The target was the TrpR protein YerC/YecD from Coriobacteriales.

Target sequence: MSCPWRRAGRMARSASERIGSADAERLYRAVGLVSDPFEARAFLQDLLSPKEVEELARRLRVATMLRDGASYLEVSRQTGASSTTVSRVSKCLNGEAGGYRRVLARMDGE

Starting minibinder sequence: SFRELRERAVGPLDPDDQREQNDVFDTFVTAVQNADGPAGIDAAFDRATDAVEDAGFDDDAEDALYEALDYYMQHLVQ

Modelled complex:
């Protein structure tokens, strides 16, 4: 089952075709080695532009509000995310991968 | 409006694509108007985005339709 963030082929054109699944696996592994918020900030700030960090943080807040029962319009108003973005995050939150659910549950336990 | 957003976003479209776009949008608007509160509106929006994904529109037509759906949610539901 594919991720709602568009079909992979449509999002990954021309130059990105030189980056394959092995490169993505290296990224996942690198993220998994980060052990504390100081390392996470350093890595993410090197890897991402400030706008990219803001967008990822927005998606995490969207996921959190949706998990807590907010409507798409409530989430969109509070976060500035489009309704399309909110819907896509909702599909990931309820999807098979379970990434949001697992991380949010761990954050709640801390 | 959808018409205004489409004119800004795309050039000439296949007439069957235009008709199908209008059908998706009109189905969505009707579902929102008949919805029983926020959860119903959210479900209607999800059905509309699923219909966009399933229809196989080219990228420009797809983007225009998503923009129209977002516009309606932000300005005509609220």

All structures and effects described here were predicted by computation, and none was measured in an experiment.

The first trial made four substitutions in the binder: Thr49Glu, Asp50Ser, Glu53Ala and Asp63Phe. On helix 3, Thr49 had hydrogen-bonded to the target's Lys91 and Asp50 had formed a salt bridge with it, while Glu53 and Asp63 had no consistent partner. The variant was expected to be a much weaker binder than the starting design. It could not be placed reliably on the target. Disturbing both partners of Lys91 was a plausible cause, though no single substitution could be blamed.

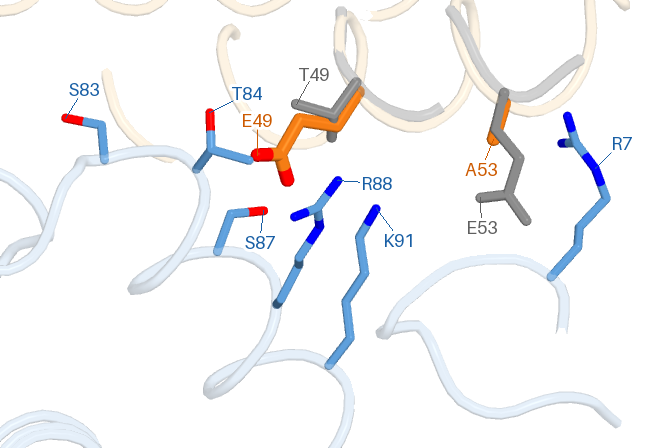
Thr49Glu and Glu53Ala are overlaid on the earlier pose, with old side chains gray, new ones orange and target residues, including Arg88 and Lys91, blue. These views use one predicted model apiece and draw its polar contacts as dashes; some don't hold up in repeat predictions, and the text doesn't count them.

Trial 2 tested Asp46His on helix 3. The aspartate had rested against the target's Tyr72 and hydrogen-bonded to both Tyr72 and Ser87. The predicted effect was strongly negative, and no dependable binding position emerged. A small carboxylate is well suited to accepting hydrogen bonds from hydroxyl groups, and the bulkier, mostly neutral histidine ring probably could not reproduce that arrangement.

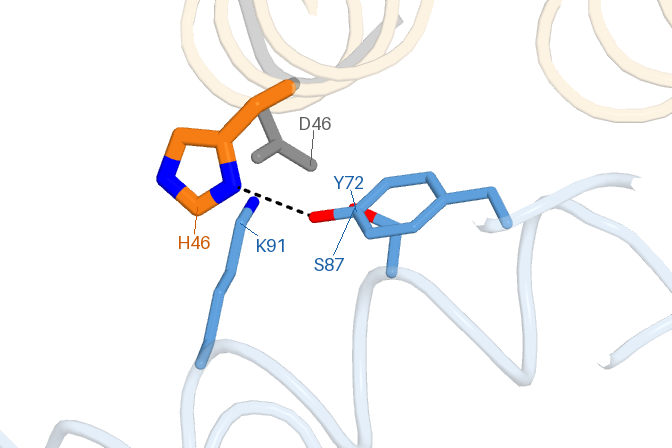
Asp46His is shown with target residues Tyr72, Ser87 and Lys91.

In trial 3, Asp70Asn changed a helix 4 residue that had touched the target's Ser82 and hydrogen-bonded to the backbone of Ser83. This was expected to hurt. Asparagine still bonded to that backbone, and also to the backbone and side chain of target Thr84, so a shortage of hydrogen bonds did not explain the result. The negative charge may have mattered, since aspartate suits the exposed backbone NH groups at the start of a helix.

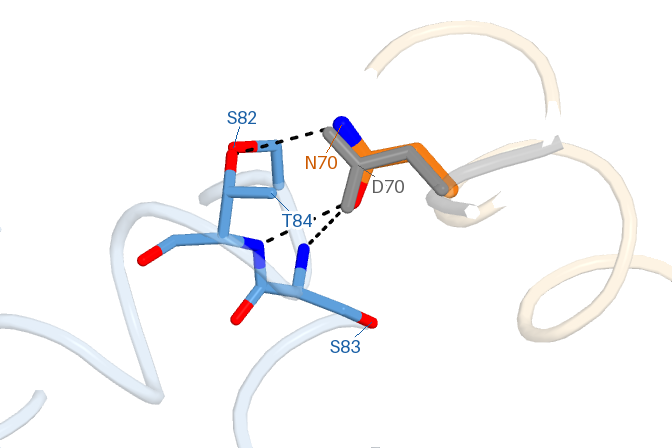
Asp70Asn appears beside target residues Ser82, Ser83 and Thr84.

Trial 4 combined Phe45Val, Asp50Leu, Glu53Arg and Met73Glu. Phe45 had lain across the target's Tyr72, Ser83, Thr84 and Ser87, Asp50 had paired with its Lys91, and Met73 had leaned on its Leu73 and Ser83. Glu53 had no regular contact. The combination was expected to hurt badly, and the modelled complex was too uncertain to interpret. Reduced nonpolar contact, a missing salt bridge and a positive charge near a basic surface could each have contributed.

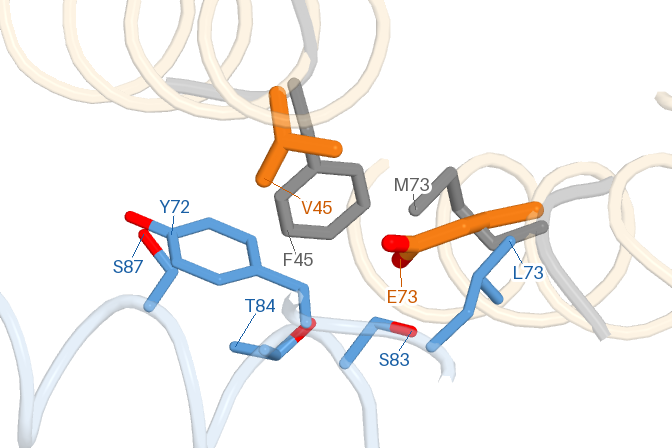
Phe45Val and Met73Glu are overlaid on the earlier pose near target residues Tyr72, Leu73, Ser83, Thr84 and Ser87.

Trial 5 took Asp50Leu alone, replacing the acid that paired with target Lys91. This design was expected to be a far weaker binder than the start. It settled in a different pose, where Leu50 had no lasting contact with the target. Leucine offers nothing to a lysine's charged tip, and the shift suggested that the salt bridge had helped to position the binder.

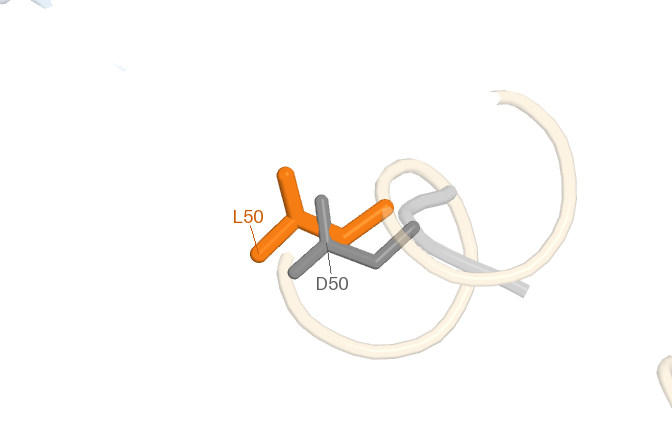
Asp50Leu is shown with the old binder laid onto the new pose and no target residue close enough to draw.

Asp42Pro, Phe45Met, Asp46Gln and Gln78Asn made up trial 6. Asp42 had sat against the target's Ser71 and Tyr72 and hydrogen-bonded to the Tyr72 backbone. Phe45 and Asp46 had engaged the patch around target Tyr72 and Ser87, while Gln78 had only grazed target Arg77. The predicted effect was large and negative, with no trustworthy placement of the binder. Altering so much of the surface that held Tyr72 was the likely problem, but the individual effects could not be separated.

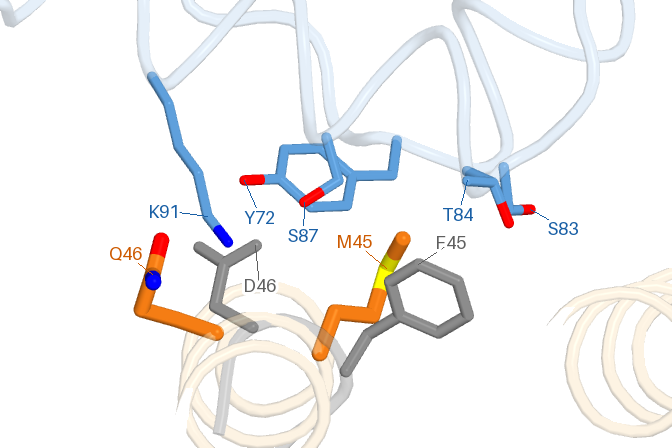
Phe45Met and Asp46Gln are overlaid on the earlier pose beside target residues including Tyr72, Ser87 and Lys91.

Trial 7 introduced Glu20Lys on helix 2, where the glutamate had made no consistent contact with the target. The variant was expected to be a stronger binder and became the best design so far. Lys20 did not engage the target either, but the binder's Asp63 gained a salt bridge with target Arg7. Any benefit was presumably indirect, and the contacts did not reveal how it arose.

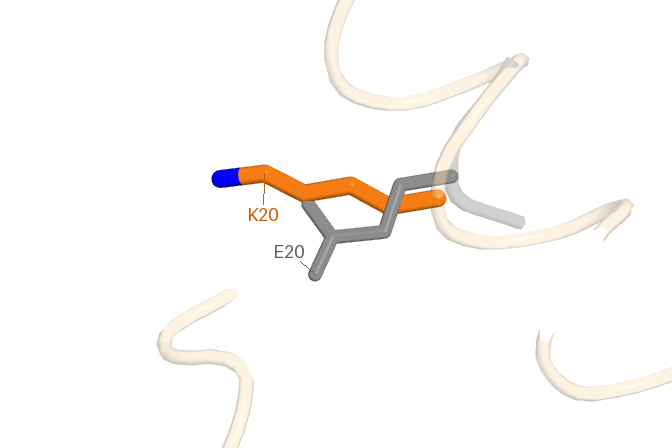
Glu20Lys is shown with no target residue near enough to draw.

With Lys20 carried forward, trial 8 tested Phe45Ile, replacing the ring that spanned target Tyr72, Ser83, Thr84 and Ser87. The predicted effect was neutral, and the substitution was not kept. Isoleucine reached only Tyr72 and Ser83, but the binder's Ile41 now met target Leu73, and its Thr49 and Leu69 met Thr84. Binder Asp63 lost its salt bridge, and Gln74 lost hydrogen bonds to target Ser76 and Ser83. Closer packing around the smaller side chain apparently balanced these losses.

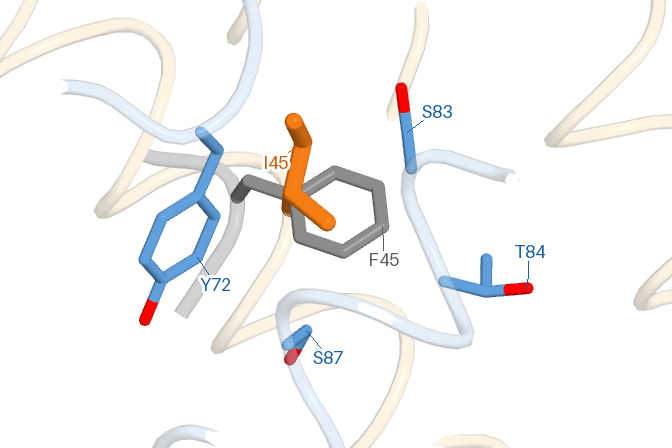
Phe45Ile appears with target residues Tyr72, Ser83, Thr84 and Ser87.

Trial 9 reversed a charge on helix 4 with Glu62Lys. The glutamate had lain against target Arg7 and formed a salt bridge with it. The substitution was expected neither to help nor to hurt, and it was set aside. Lys62 found no regular partner, and the same Asp63 and Gln74 contacts disappeared as in trial 8. The contacts did not explain this tolerance, although exposed salt bridges to a loop can be worth little.

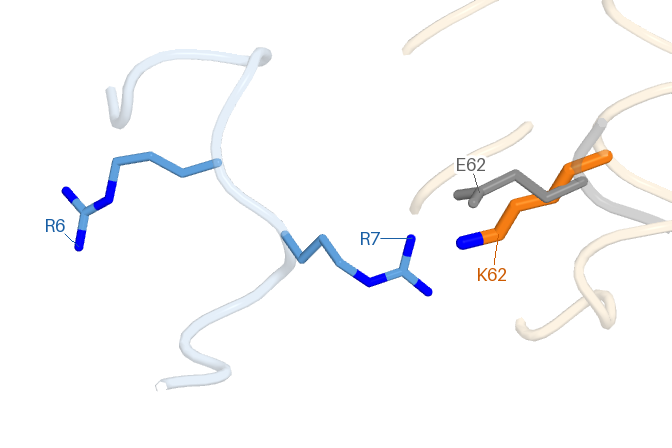
Glu62Lys is shown near target residues Arg6 and Arg7.

Trial 10 brought together Phe45Ile, Thr49Ile, Glu53Asp and Tyr66Leu. Phe45 had covered the patch beside target Tyr72, Thr49 had hydrogen-bonded to target Lys91, and Tyr66 on helix 4 had rested on target Thr84. Glu53 had lacked a stable partner. The set was expected to help, and all four substitutions joined Lys20 in the best design so far.

Ile45 touched the target's Tyr72 and Ser83, Ile49 fitted against its Thr84 and Lys91, and Leu66 stayed on Thr84. Both Asp53 and the unchanged Glu62 now formed salt bridges with target Arg88. The binder's Ile41 reached target Leu73, and its Asp46 added a backbone hydrogen bond with Lys91, while its Gln74 and Val77 lost their contacts. Aliphatic side chains plausibly suited the threonine's methyl group and the lysine's hydrocarbon stem, and the new charge pairs may have added to that. No substitution could be credited alone, and Phe45Ile by itself had been neutral.

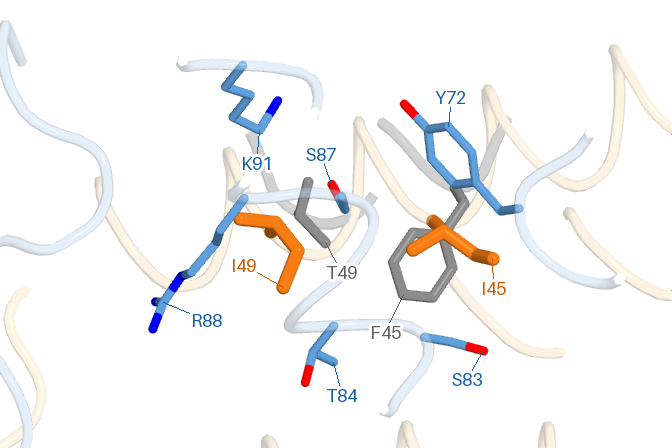
Phe45Ile and Thr49Ile appear with target residues including Tyr72, Thr84, Arg88 and Lys91.

In trial 11, Arg6Trp altered the binder's helix 1 at a position with no sustained target contact. The variant was expected to be a weaker binder than the best design so far. Trp6 also stayed off the target, yet salt bridges from binder Asp59 to target Arg7 and from binder Asp63 to target Arg10 were lost. The bulky ring may have shifted the binder's helices or their placement, though no direct contact accounted for it.

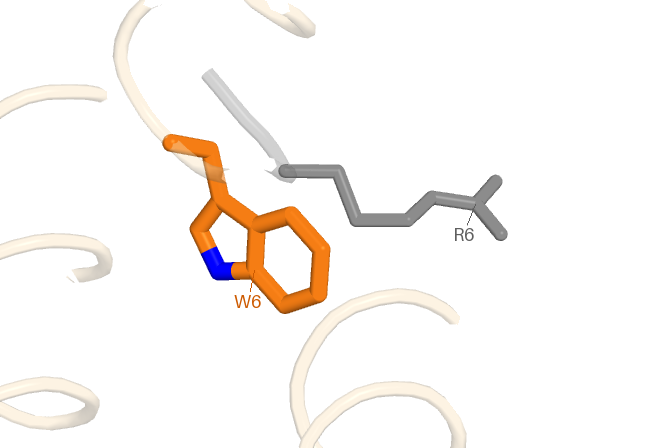
The binder's Arg6Trp is shown with the old binder laid onto the new pose and no target residue within drawing range.

Trial 12 made Gln74Glu on helix 4, where the glutamine no longer held a regular target contact. Predicted binding was essentially unchanged, so Gln74 stayed. The glutamate found no partner, and binder Asp63 lost its salt bridge with target Arg10. Extra negative charge seemed to offer little without a basic residue to pair with.

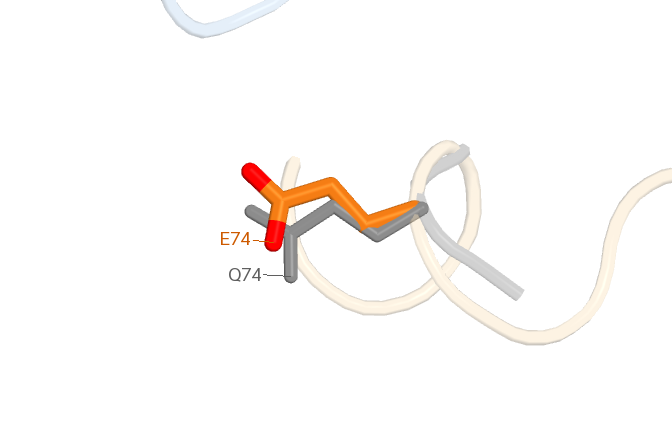
Gln74Glu appears without target residues, as none lay close enough to draw.

Trial 13 combined Asp46Glu, Asp59Glu, Asp60Leu and Leu69Met. Asp46 had bonded to the target's Tyr72, Ser87 and Lys91. On helix 4, Asp59 had paired with target Arg7 and touched Arg10, Asp60 had paired with Arg10, and Leu69 had rested on target Thr84. The predicted effect was negative. Glu46 only brushed Tyr72 and Ser87, and Glu59 and Leu60 lost hold of the target, although Met69 remained on Thr84 and binder Asp53 gained a salt bridge with Lys91. The longer acids may have fitted poorly despite keeping their charge, but removal of the acid at position 60 was another possible cause.

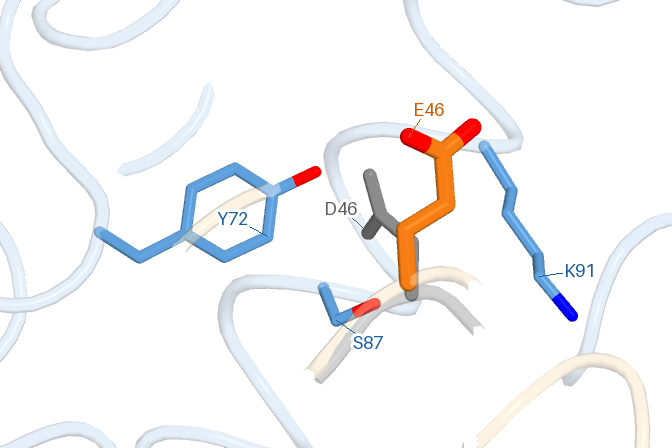
Asp46Glu is shown beside target residues Tyr72, Ser87 and Lys91.

Trial 14 joined Asp14Ser and Lys20Thr with two reversions, Ile45Phe and Ile49Thr. Asp14, in a loop, and Lys20 had no consistent target contact, whereas Ile45 had touched the target's Tyr72 and Ser83, and Ile49 its Thr84 and Lys91. Together the substitutions were expected to hurt. Phe45 and Thr49 resumed their original contacts, and binder Asp70 and Gln74 gained hydrogen bonds. However, the binder's Ile41 and Leu69 came away from target Leu73 and Thr84, and its Asp63 from Arg10. Exchanging nonpolar packing for polar contacts may have been unfavorable, though the loss of Lys20 could also have mattered.

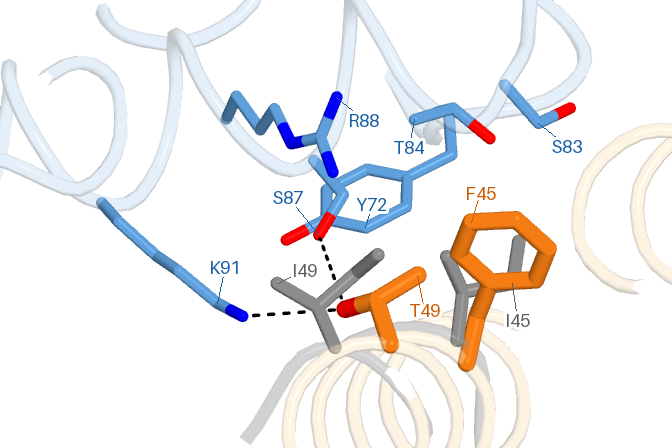
Ile45Phe and Ile49Thr appear with target residues including Tyr72, Ser83, Thr84 and Lys91.

Pro38Lys, Asp42Phe, Asp59Asn and Leu66Arg were tested in trial 15. Pro38 had skimmed the target's Ser71, Asp42 had held its Ser71 and Tyr72, Asp59 had engaged its Arg7 and Arg10, and Leu66 had covered its Thr84. The result was expected to be a much weaker binder, and its position on the target was left unresolved. Removing two acids and adding two bases probably suited this arginine-rich surface poorly. Phenylalanine also could not replace the aspartate's hydrogen bond to the Tyr72 backbone.

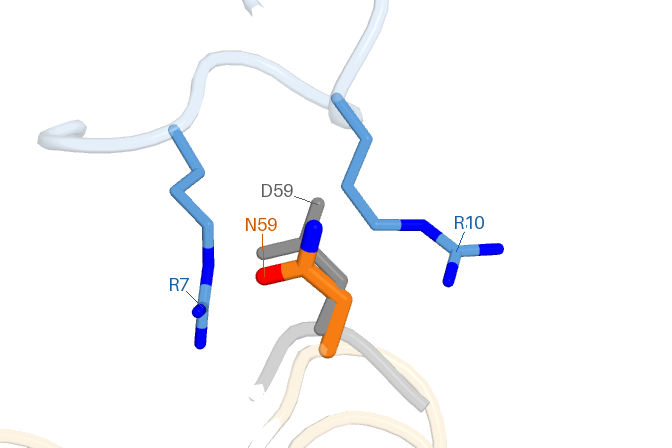
Asp59Asn is overlaid on the earlier pose near target residues Arg7 and Arg10.

Trial 16 placed Glu7Arg on the binder's helix 1, where the glutamate had no regular partner on the target. The predicted effect was negligible, and the substitution was not adopted. The arginine made no lasting contact and the interface was unaltered, suggesting that this position lay too far away for its charge to matter.

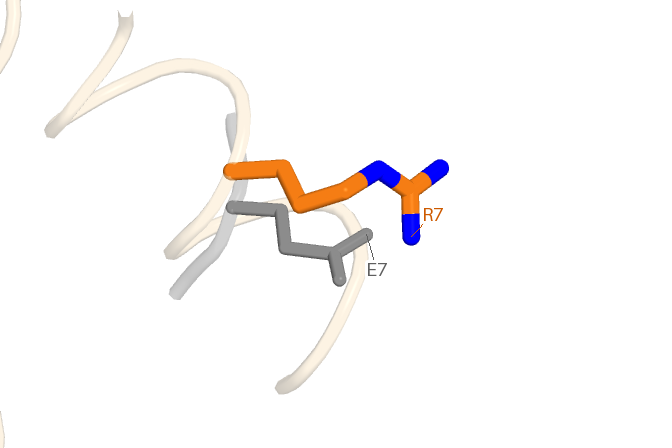
The binder's Glu7Arg is shown with no target residue close enough to include.

Trial 17 tested Glu62Phe, at a glutamate that by then formed salt bridges with the target's Arg6, Arg7 and Arg88. It was expected to hurt severely. Phenylalanine merely rested against Arg7, although binder Asp59 gained a salt bridge with target Arg10. Lysine had been tolerated here in trial 9, but in that background Glu62 had paired only with Arg7. The glutamate may have become more important once it reached Arg88, or a large nonpolar ring may have been harder to accommodate than a flexible lysine.

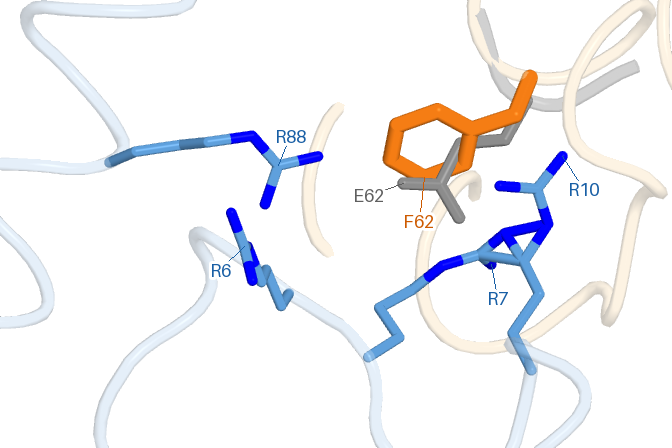
Glu62Phe appears among target residues Arg6, Arg7, Arg10 and Arg88.

In trial 18, Ile45Phe alone replaced the isoleucine lying against target Tyr72 and Ser83. The variant was expected to bind about as well as the best design so far, which kept Ile45. The ring touched the target's Ser83, Thr84 and Ser87, and binder Gln74 regained hydrogen bonds to Ser76 and Ser83. In exchange, binder Ile41 left target Leu73, and target Lys91 lost its contact with Ile49 and its backbone hydrogen bond with Asp46. As in trial 8, the two side chains seemed interchangeable, so this reversion alone was unlikely to explain trial 14.

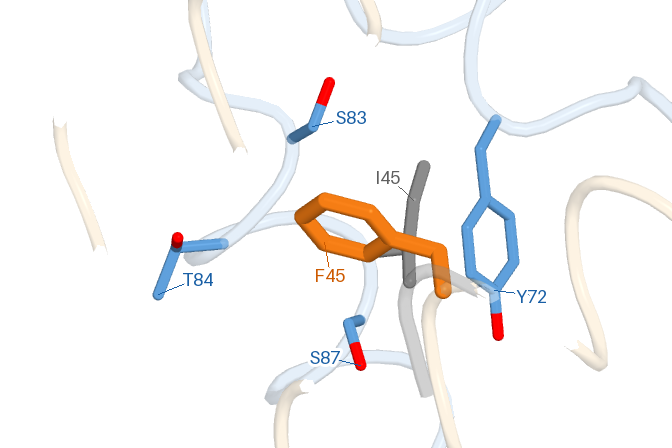
Ile45Phe is shown with target residues Tyr72, Ser83, Thr84 and Ser87.

Trial 19 introduced Val52Arg on helix 3, where the valine had made only glancing contact with target Arg88. The predicted effect was strongly negative, and no reliable complex was obtained. A long, positive side chain here probably crowded and repelled Arg88, and it may have competed for the binder's own Asp53 and Glu62.

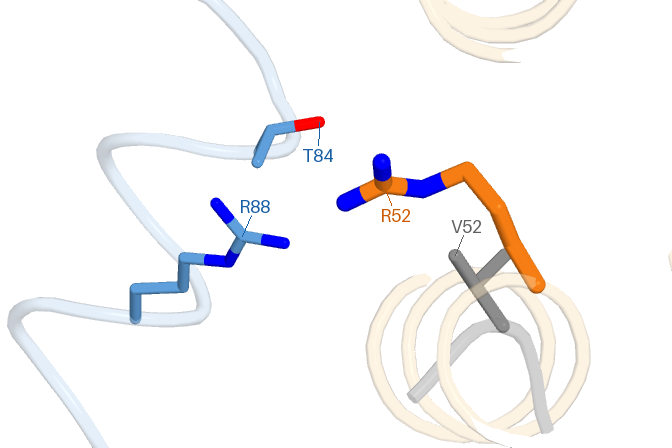
Val52Arg appears beside target residues Thr84 and Arg88.

The best design overall came from trial 10 and carried Glu20Lys, Phe45Ile, Thr49Ile, Glu53Asp and Tyr66Leu. It was expected to be a far stronger binder than the starting design, and its interface was predicted with confidence.

Final sequence: SFRELRERAVGPLDPDDQRKQNDVFDTFVTAVQNADGPAGIDAAIDRAIDAVDDAGFDDDAEDALLEALDYYMQHLVQ

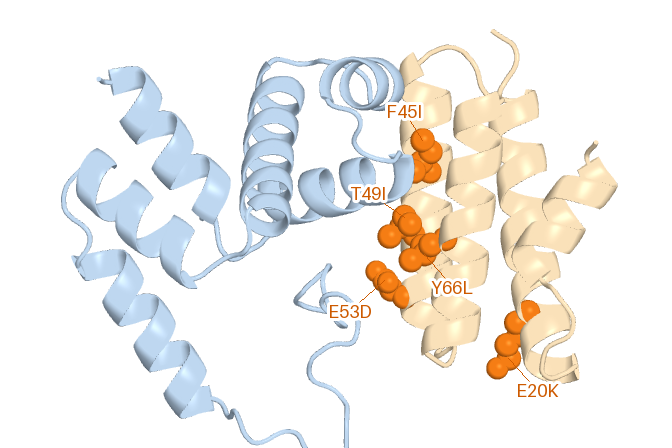
The whole final complex is shown with the target pale blue, the binder pale orange and the side chains that differ from the start as orange spheres.

The predictions favored a binder whose helices 3 and 4 presented a nonpolar patch surrounded by well-placed acids. In that patch, Ile41 and Met73 met the target's Leu73, while Ile49, Leu66 and Leu69 gathered around its Thr84. Position 45 accepted either isoleucine or phenylalanine. Ile49, Leu66 and Asp53 were favored as part of a group, and Lys20 was favored without any steady contact of its own.

Among the acids, single substitutions gave the clearest support to Asp46 facing target Tyr72 and Ser87, Asp50 facing Lys91, and Asp70 at the backbone of Ser83 and Thr84. In the final interface they also supported Glu62 amid target Arg6, Arg7 and Arg88. The binder's Asp42, at target Tyr72, and its Asp59 and Asp60, at the target's arginine-rich loop, looked worth keeping too, though they were changed only in combinations. The predictions argued against histidine at position 46, neutral replacements at 50 and 70, an aromatic ring at 62, arginine at 52 and, away from the interface, tryptophan at 6. Less directly, they discouraged lengthening the contacting aspartates or adding several positive charges to the binding face.